A loop tryptophan stands out at the binding site on the target, a DUF4926 domain-containing protein from Planctomycetia. The binder is a nanobody, numbered sequentially along its chain. Every structure and binding effect here is computed, and however plausible, none has been measured.

Target sequence: MPAYDLQKAEDLKRTWTDRLVMAKADKPELKRFEGKVGRVVTVNWSGKALVDFSDGAWYDIPASEEYLTPLAPDDPNRAKYDPKANSAQAHPERKS

Starting nanobody: QVQLVESGGGLVQAGGSLRLSCAASGLTSSIYRVGWFRQAPGKEREFVAAINRGGKIDYADSVKGRFTISRDNSKNTQYLQMNSLKPEDTAVYYCAAMVLIRTRRPIFKDYWGQGTQVTVSS

The two are predicted to dock like this:
């Protein structure tokens, strides 16, 4: 796992938290999320976004554009996100 | 509403070991991740290790294989076992907690301990 200083960890939280994203399905470990839209709940201290794809779990995915594509405000894929998946009570943290 | 108290720091020779403890109190049922940062003089506070509620552990590359994080949920306490210490591990070590403060559209807040000094002499 890469090391982050506190400032970098805070910058990643600011950049990524609450954004809608799609996973880069060209990564084999992310193929299962192809076509799905998720919300970044937060970024943890090791630089992993916790992503909610509306399936009952949060997934650790590196918080970078190599792994996640943020959706532009006018992207029609934004309508695919199910906001009912935003409850922390339903989602234990999981690895991606 | 979470308080964190570190202990176990001290002076140790290179190659030695120390075990740090971090006891949590307050709204501990809302803690999702606990871990350690460290700060050497003149440097930014940097990530060392963390363990999440589900048991997933992360380490900084510089400490992998030498440090082990663990927890005892019955005591709301986490531990950092530091082996094969090097002079470059000298720092103030801070316990940190990522705490859920709102469940609907979740929001997290970081809480910090006061720090414990670790000094590794050559």
């Amino acid at each position: 796992m890469p090391a982050y200083d506190l400032q970098k960890a805070e910058d990643l939280k600011r950049t990524w938290t609450d954004r809608l994203v799609m996973a880069k399905a060209d990564k084999p470990e992310l193929k299962r999320f192809e076509g799905k839209v998720g919300r970044v709940v937060t970024v943890n201290w090791s630089g992993k976004a916790l992503v909610d794809f509306s399936d009952g779990a949060w997934y650790d995915i590196p918080a970078s554009e190599e792994y996640l594509t943020p959706l532009a405000p006018d992207d029609p894929n934004r309508a695919k996100y199910d906001p009912k998946a935003n409850s922390a009570q339903a989602h234990p943290e999981r690895k991606s | 509403q979470v308080q964190l108290v570190e202990s176990g720091g001290g002076l140790v020779q290179a190659g030695g070991s120390l075990r740090l403890s971090c006891a949590a109190s307050g709204l501990t049922s809302s803690i999702y991740r606990v871990g350690w940062f460290r700060q050497a003089p003149g440097k930014e506070r940097e990530f060392v290790a963390a363990i999440n509620r589900g048991g997933k552990i992360d380490y900084a590359d510089s400490v992998k294989g030498r440090f082990t994080i663990s927890r005892d949920n019955s005591k709301n306490t986490q531990y950092l076992q530091m082996n094969s210490l090097k002079p470059e591990d000298t720092a103030v070590y801070y316990c940190a907690a990522m705490v859920l403060i709102r469940t609907r559209r979740p929001i997290f807040k970081d809480y910090w301990g006061q720090g414990t000094q670790v000094t590794v002499s050559s």

That tryptophan, target W45, initially meets binder residues from all three CDRs and the framework. The binder's CDR3 also covers target V41, T42 and W58, while its framework rests against target L6. Each candidate makes one replacement in the current lead, beginning with this nanobody.

## Candidate 1: A96M

A96M is predicted to impair binding severely. The binder's alanine, at the base of CDR3, lies against target W45, and with methionine the complex cannot be modelled reliably. The longer chain probably crowds the tryptophan ring, and the replacement is dropped.

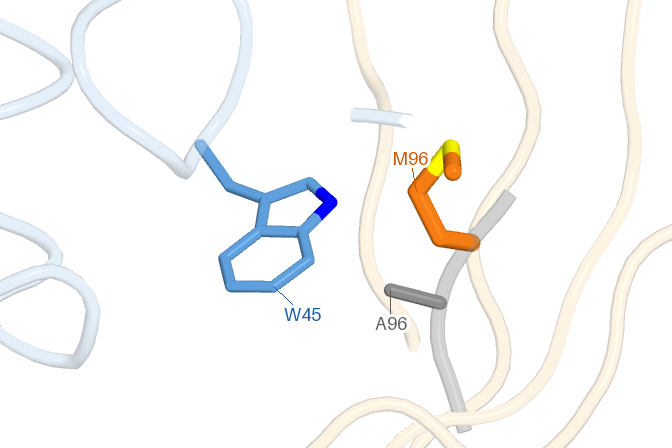
A96M beside target W45, with the old side chain gray, the new one orange and target residues blue. The close-ups each come from a single predicted structure, whose polar contacts are dashed; the text goes by what most predictions agree on, which may be fewer bonds.

## Candidate 2: D110E

D110E is expected to reduce affinity sharply. In CDR3, the aspartate forms a salt bridge with target K13 and a hydrogen bond to target W45, close to the target's acidic E10. Glutamate yields no dependable binding mode. Since the charge is unchanged, its extra length may misplace the carboxylate.

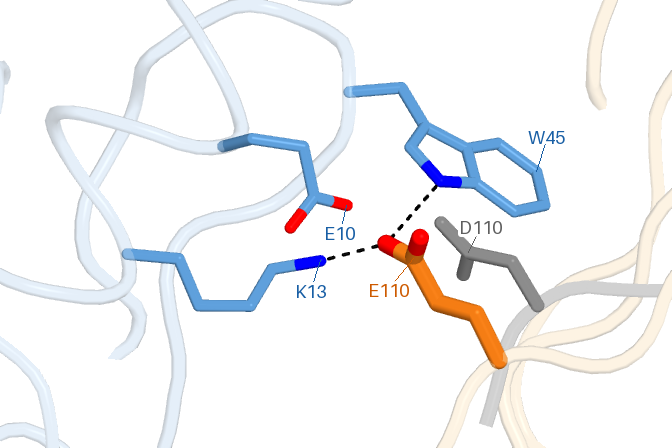
D110E with target E10, K13 and W45.

## Candidate 3: D110P

D110P is predicted to be harmful, and the nanobody's placement again becomes uncertain. Proline removes a negative charge near target E10, but its side chain can neither pair with target K13 nor hydrogen-bond to W45. The aspartate stays.

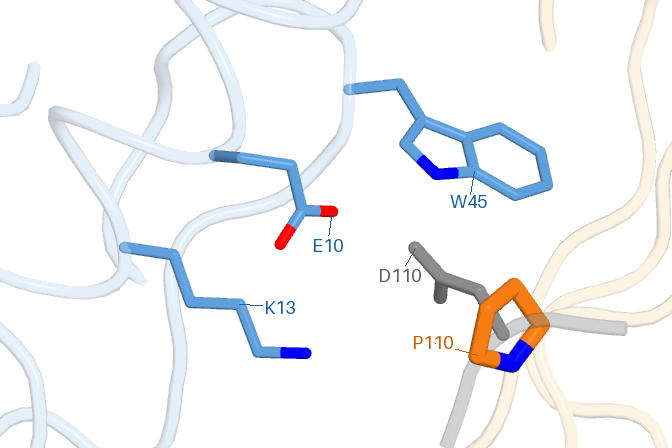
D110P with target E10, K13 and W45.

## Candidate 4: I31L

I31L is predicted to improve binding and becomes the current lead. The CDR1 isoleucine has no consistent partner, whereas leucine touches target E93 and the nanobody shifts position. Binder N52 and D58 gain hydrogen bonds to target Y4, and binder R53 gains a salt bridge with target D60. Binder Y32 leaves target W58, and binder R33 leaves target N44 and W45. The benefit may come more from this repositioning than from leucine's own contact.

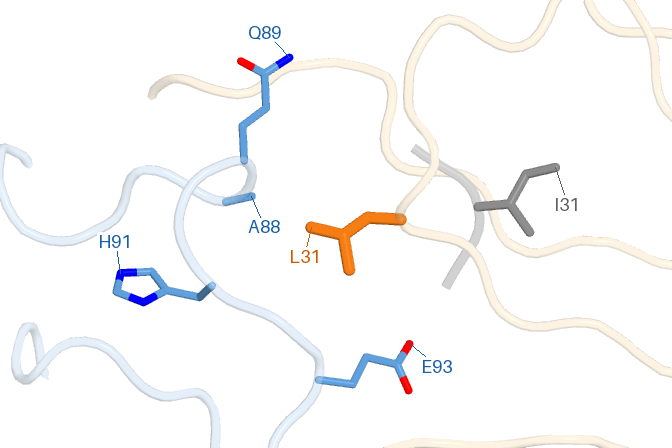
I31L with target A88, Q89, H91 and E93, the old binder laid onto the new pose.

## Candidate 5: V34W

V34W is expected to hurt badly. The CDR1 valine only grazes target W45, and tryptophan leaves the complex without a trustworthy model. This position usually points into a nanobody's core, where a large ring could distort the surface facing the target.

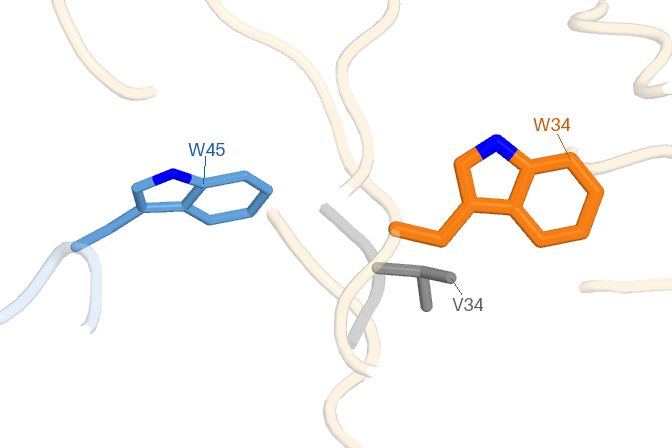
V34W near target W45.

## Candidate 6: R105K

R105K is predicted to be harmless but brings no gain, so the arginine stays. In CDR3, lysine keeps the salt bridge with target D18 and still lies against the like-charged target R39, although a backbone hydrogen bond to R39 is lost. A long, positive side chain appears sufficient.

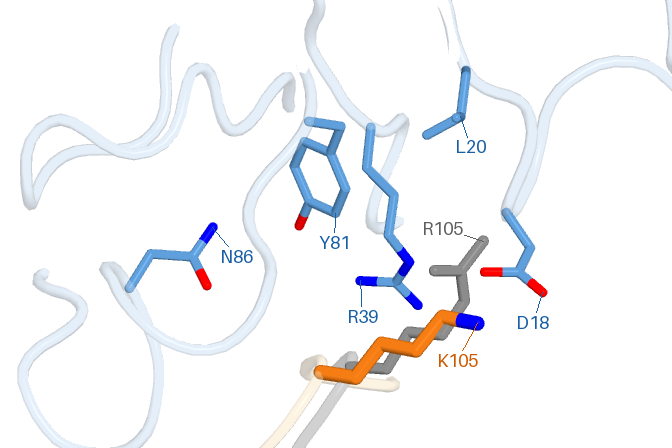
R105K with target D18, L20, R39, Y81 and N86.

## Candidate 7: I107F

Predicted binding is essentially unchanged by I107F, which is not retained. Both side chains sit in CDR3 at the fringe of target R39 and V41. Elsewhere, binder Y32 reaches target L50, binder R33 regains target N44, and binder L100 trades target A88 for W58. Extra hydrophobic bulk seems to offer little at this edge.

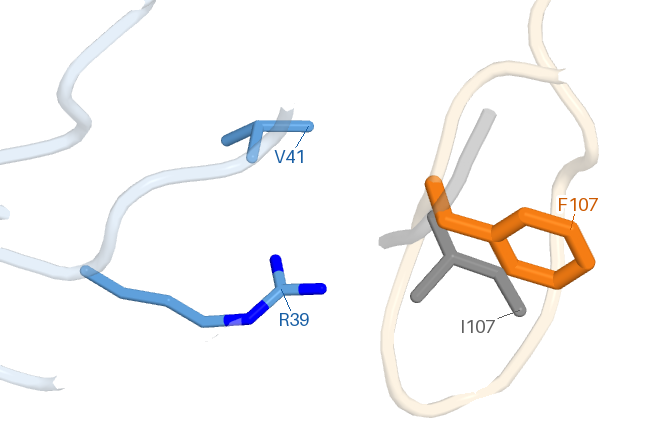
I107F near target R39 and V41.

## Candidate 8: V34P

V34P is expected neither to help nor to hurt, and the lead is unchanged. Like valine, the compact proline only brushes target W45. The binder's framework gains backbone hydrogen bonds to target Y4 and L6, perhaps offsetting the loss of binder N52's bond to Y4 and binder R53's salt bridge with target D60.

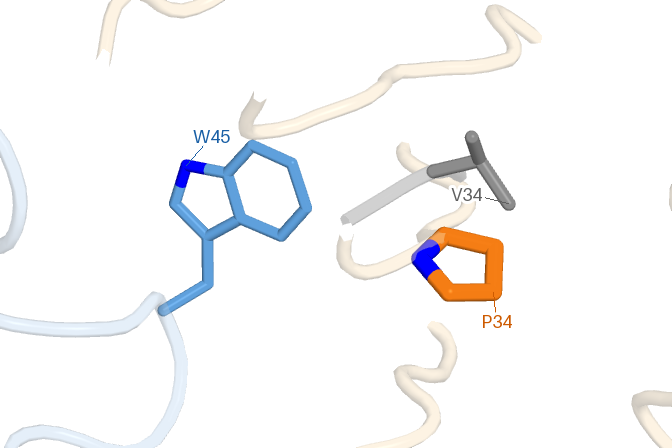
V34P near target W45.

## Candidate 9: D110P

Tried again, now alongside leucine at 31, D110P is predicted to diminish binding greatly. The aspartate still links target K13 and W45 in the shifted complex, and proline again gives no reliable arrangement. Those polar contacts appear to matter in both settings.

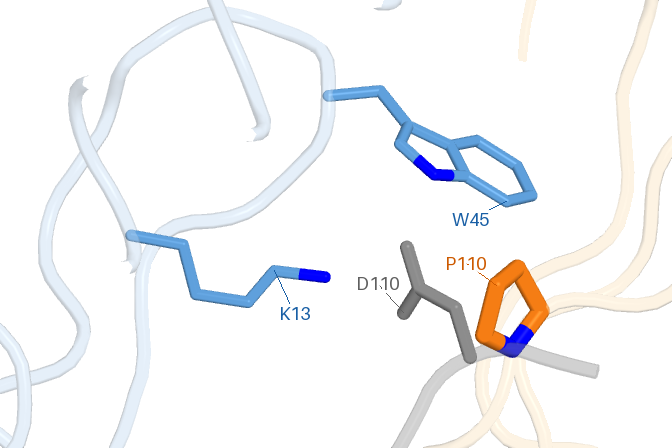
D110P with target K13 and W45.

## Candidate 10: L31F

L31F is predicted to impair binding. Phenylalanine loses leucine's contact with target E93 and finds no lasting substitute. The links from binder N52 to target Y4, binder R53 to target D60 and binder P106 to target N86 also disappear, suggesting that the ring unsettles the nanobody's position.

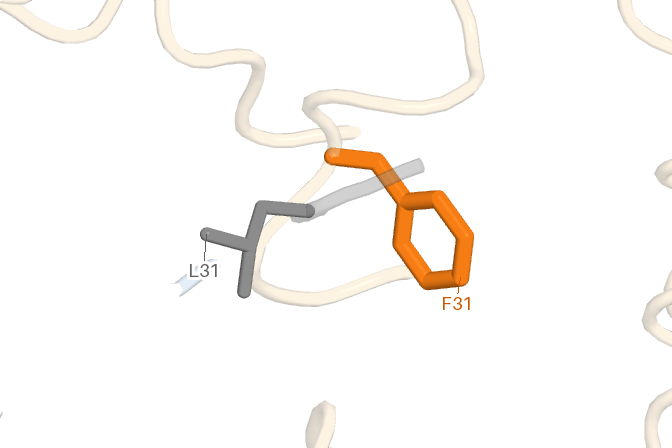
L31F, with the old binder laid onto the new pose and no target residue close enough to draw.

## Candidate 11: L31V

Affinity is also expected to fall with L31V. The shorter valine makes no regular contact with the target, and binder N52 again loses its hydrogen bond to target Y4. With isoleucine, phenylalanine and valine all trailing leucine, shape seems more important here than hydrophobicity alone.

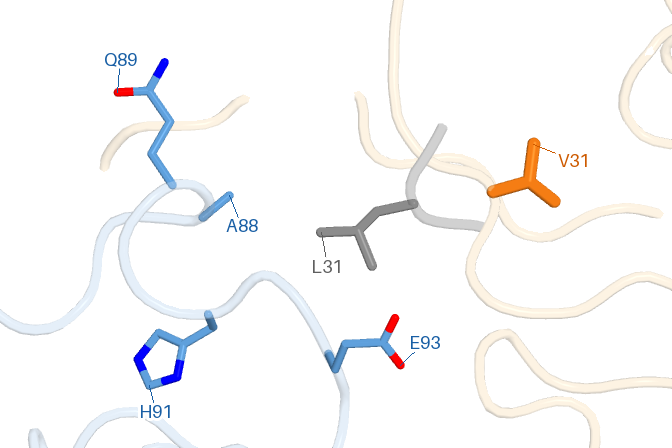
L31V with target A88, Q89, H91 and E93.

## Candidate 12: I107E

I107E is predicted to boost binding strongly and joins I31L in the current lead. Isoleucine skirts target R39 and V41, while glutamate skirts only V41. Binder Y32 gains target L50 and binder R33 gains target N44, but both also did so with phenylalanine, so the contacts do not explain the result. A negative charge may ease repulsion between the arginine-rich CDR3 and target R39, although no salt bridge appears.

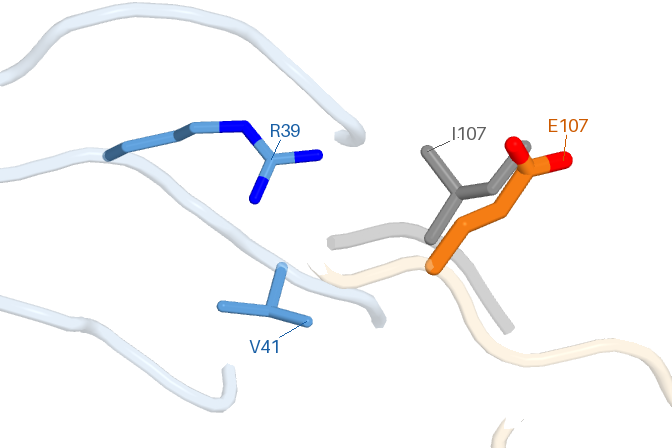
I107E near target R39 and V41.

## Candidate 13: P106I

P106I is predicted to be very harmful. The CDR3 proline nestles against target W58, N86, S87 and A88, with a backbone hydrogen bond to target R39. Isoleucine keeps all of these except N86. So small a change hardly accounts for the penalty, and proline's rigid ring may be needed to shape the loop.

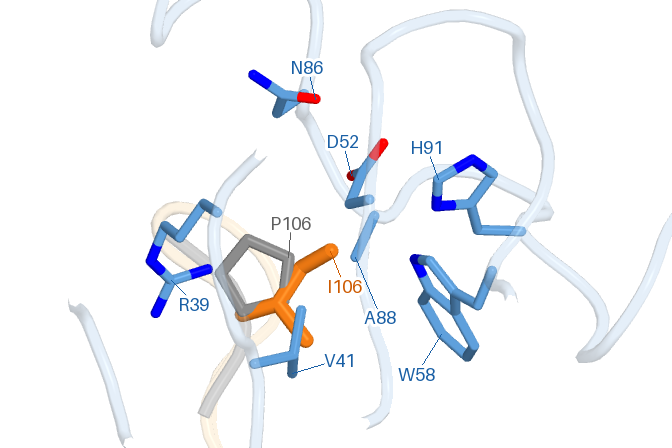
P106I with target R39, V41, D52, W58, N86, A88 and H91.

## Candidate 14: P106Q

P106Q is expected to reduce affinity. Glutamine adds hydrogen bonds to target D52, W58 and the backbone of N86, and touches V41, but gives up S87 and A88. Binder R53 also loses its salt bridge with target D60. The new bonds apparently cannot make up for proline's fit and rigidity, so the proline stays.

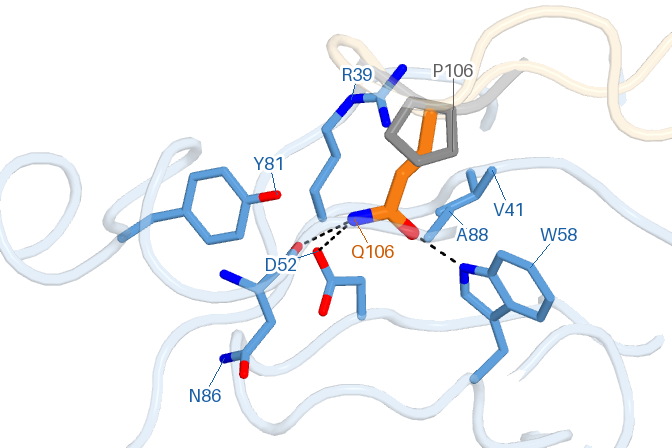
P106Q with target R39, V41, D52, W58, Y81, N86 and A88.

## Candidate 15: V34T

V34T is predicted to be neutral and is not carried forward. Threonine is close to valine in size and shape, and it makes the same marginal contact with target W45. A little polarity seems tolerable while the side chain remains small.

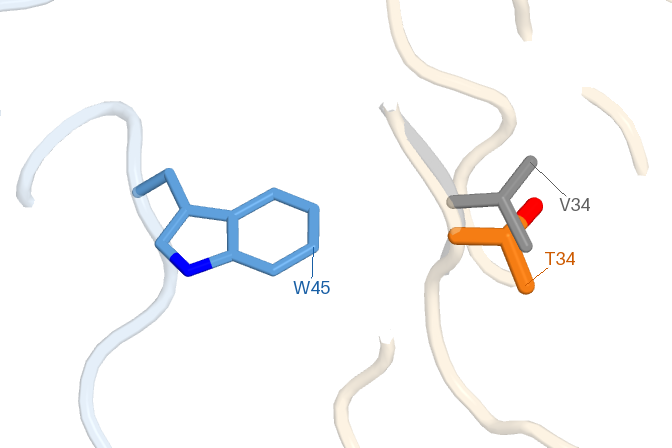
V34T near target W45.

## Candidate 16: L31W

L31W is expected to hurt. Neither tryptophan nor, in the current lead, leucine holds a persistent target contact. Yet binder N52, R53 and P106 lose the same links as with phenylalanine, which points to an indirect effect on how the loops sit.

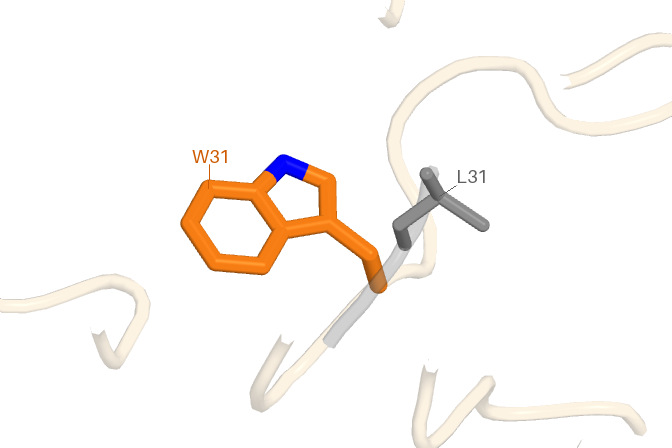
L31W, with no target residue close enough to draw.

## Candidate 17: R53F

R53F is predicted to diminish binding. In CDR2, phenylalanine exchanges the salt bridge with target D60 for contacts with target L50, H91, P92 and E93. Meanwhile, binder T103 loses its backbone hydrogen bond with target A88, and binder P106 leaves target N86 and S87. The new packing probably fails to repay the lost charge pair and loosened CDR3.

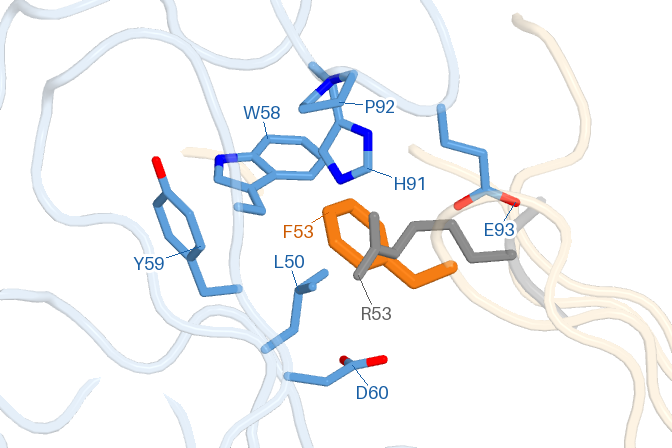
R53F with target L50, W58, Y59, D60, H91, P92 and E93.

## Candidate 18: R33M

R33M is expected to enhance affinity and is added to the current lead. The CDR1 arginine touches target N44 and forms a salt bridge with target D60. Methionine gives up that bridge but lies against target Y4, N44 and W45, while binder Y32 gains target T42 and D60. A flexible, nonpolar chain plausibly suits the two aromatic rings, and binder R53 still pairs with D60.

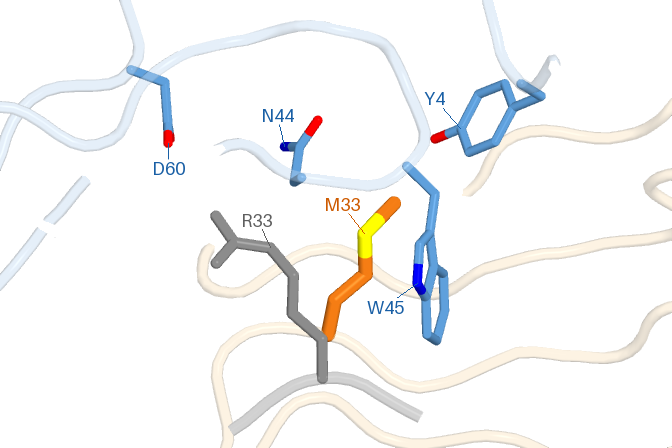
R33M with target Y4, N44, W45 and D60.

## Candidate 19: V34M

V34M is predicted to impair binding markedly and is discarded. Methionine makes no more contact with target W45 than valine does, and binder Y32 loses its new hold on target T42 and D60. As with tryptophan, added bulk probably displaces the neighbouring CDR1 residues.

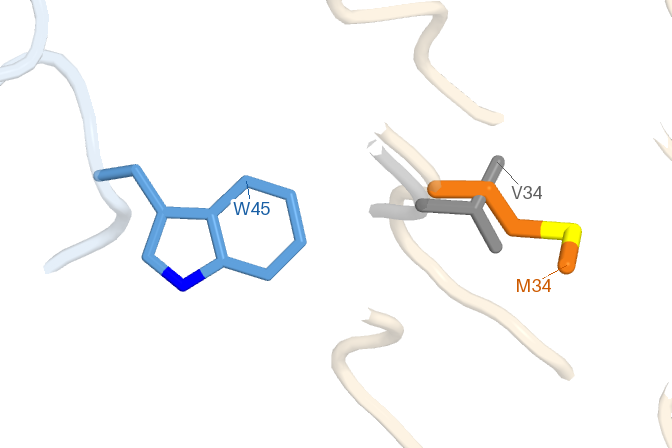
V34M near target W45.

## The final design

The best design overall carries I31L+R33M+I107E. It is predicted to bind far better than the starting nanobody, and its interface is modelled with confidence.

Final nanobody: QVQLVESGGGLVQAGGSLRLSCAASGLTSSLYMVGWFRQAPGKEREFVAAINRGGKIDYADSVKGRFTISRDNSKNTQYLQMNSLKPEDTAVYYCAAMVLIRTRRPEFKDYWGQGTQVTVSS

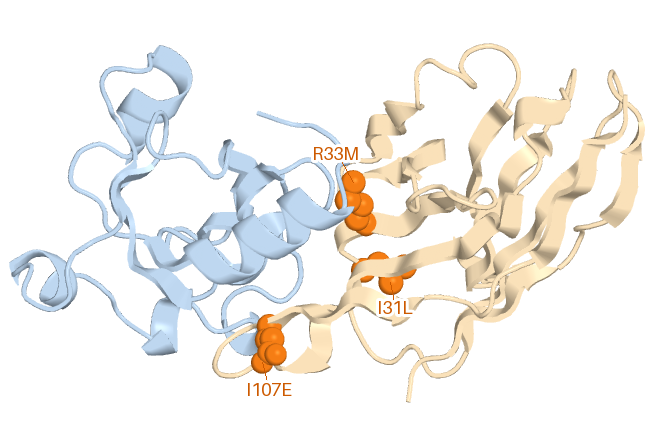
The final complex, with the target pale blue, the binder pale orange and side chains that differ from the start as orange spheres.

## What the target wants

The predictions favor a close, largely nonpolar fit around target W45, supplied by binder M33, F37, A96 and M98, with aspartate at binder 110 linking W45 and target K13. Around target W58, they favor proline at binder 106, with binder F108 alongside. Binder Y32 hydrogen-bonds to target N44 and D60, binder N52 and D58 hydrogen-bond to target Y4, and binder W112 covers target L6. Several of these residues were never varied, so their importance is inferred from contacts alone.

Among the charges, the models favor arginine at binder 53 for target D60, either arginine or lysine at binder 105 for target D18, and glutamate at binder 107 near target R39. Leucine is preferred at binder 31, although it makes little direct contact.

The predictions argue against bulk at binder 34 and 96, aromatic or β-branched side chains at 31, and giving up R53, P106 or D110, even when the replacement offers new contacts or keeps the same charge.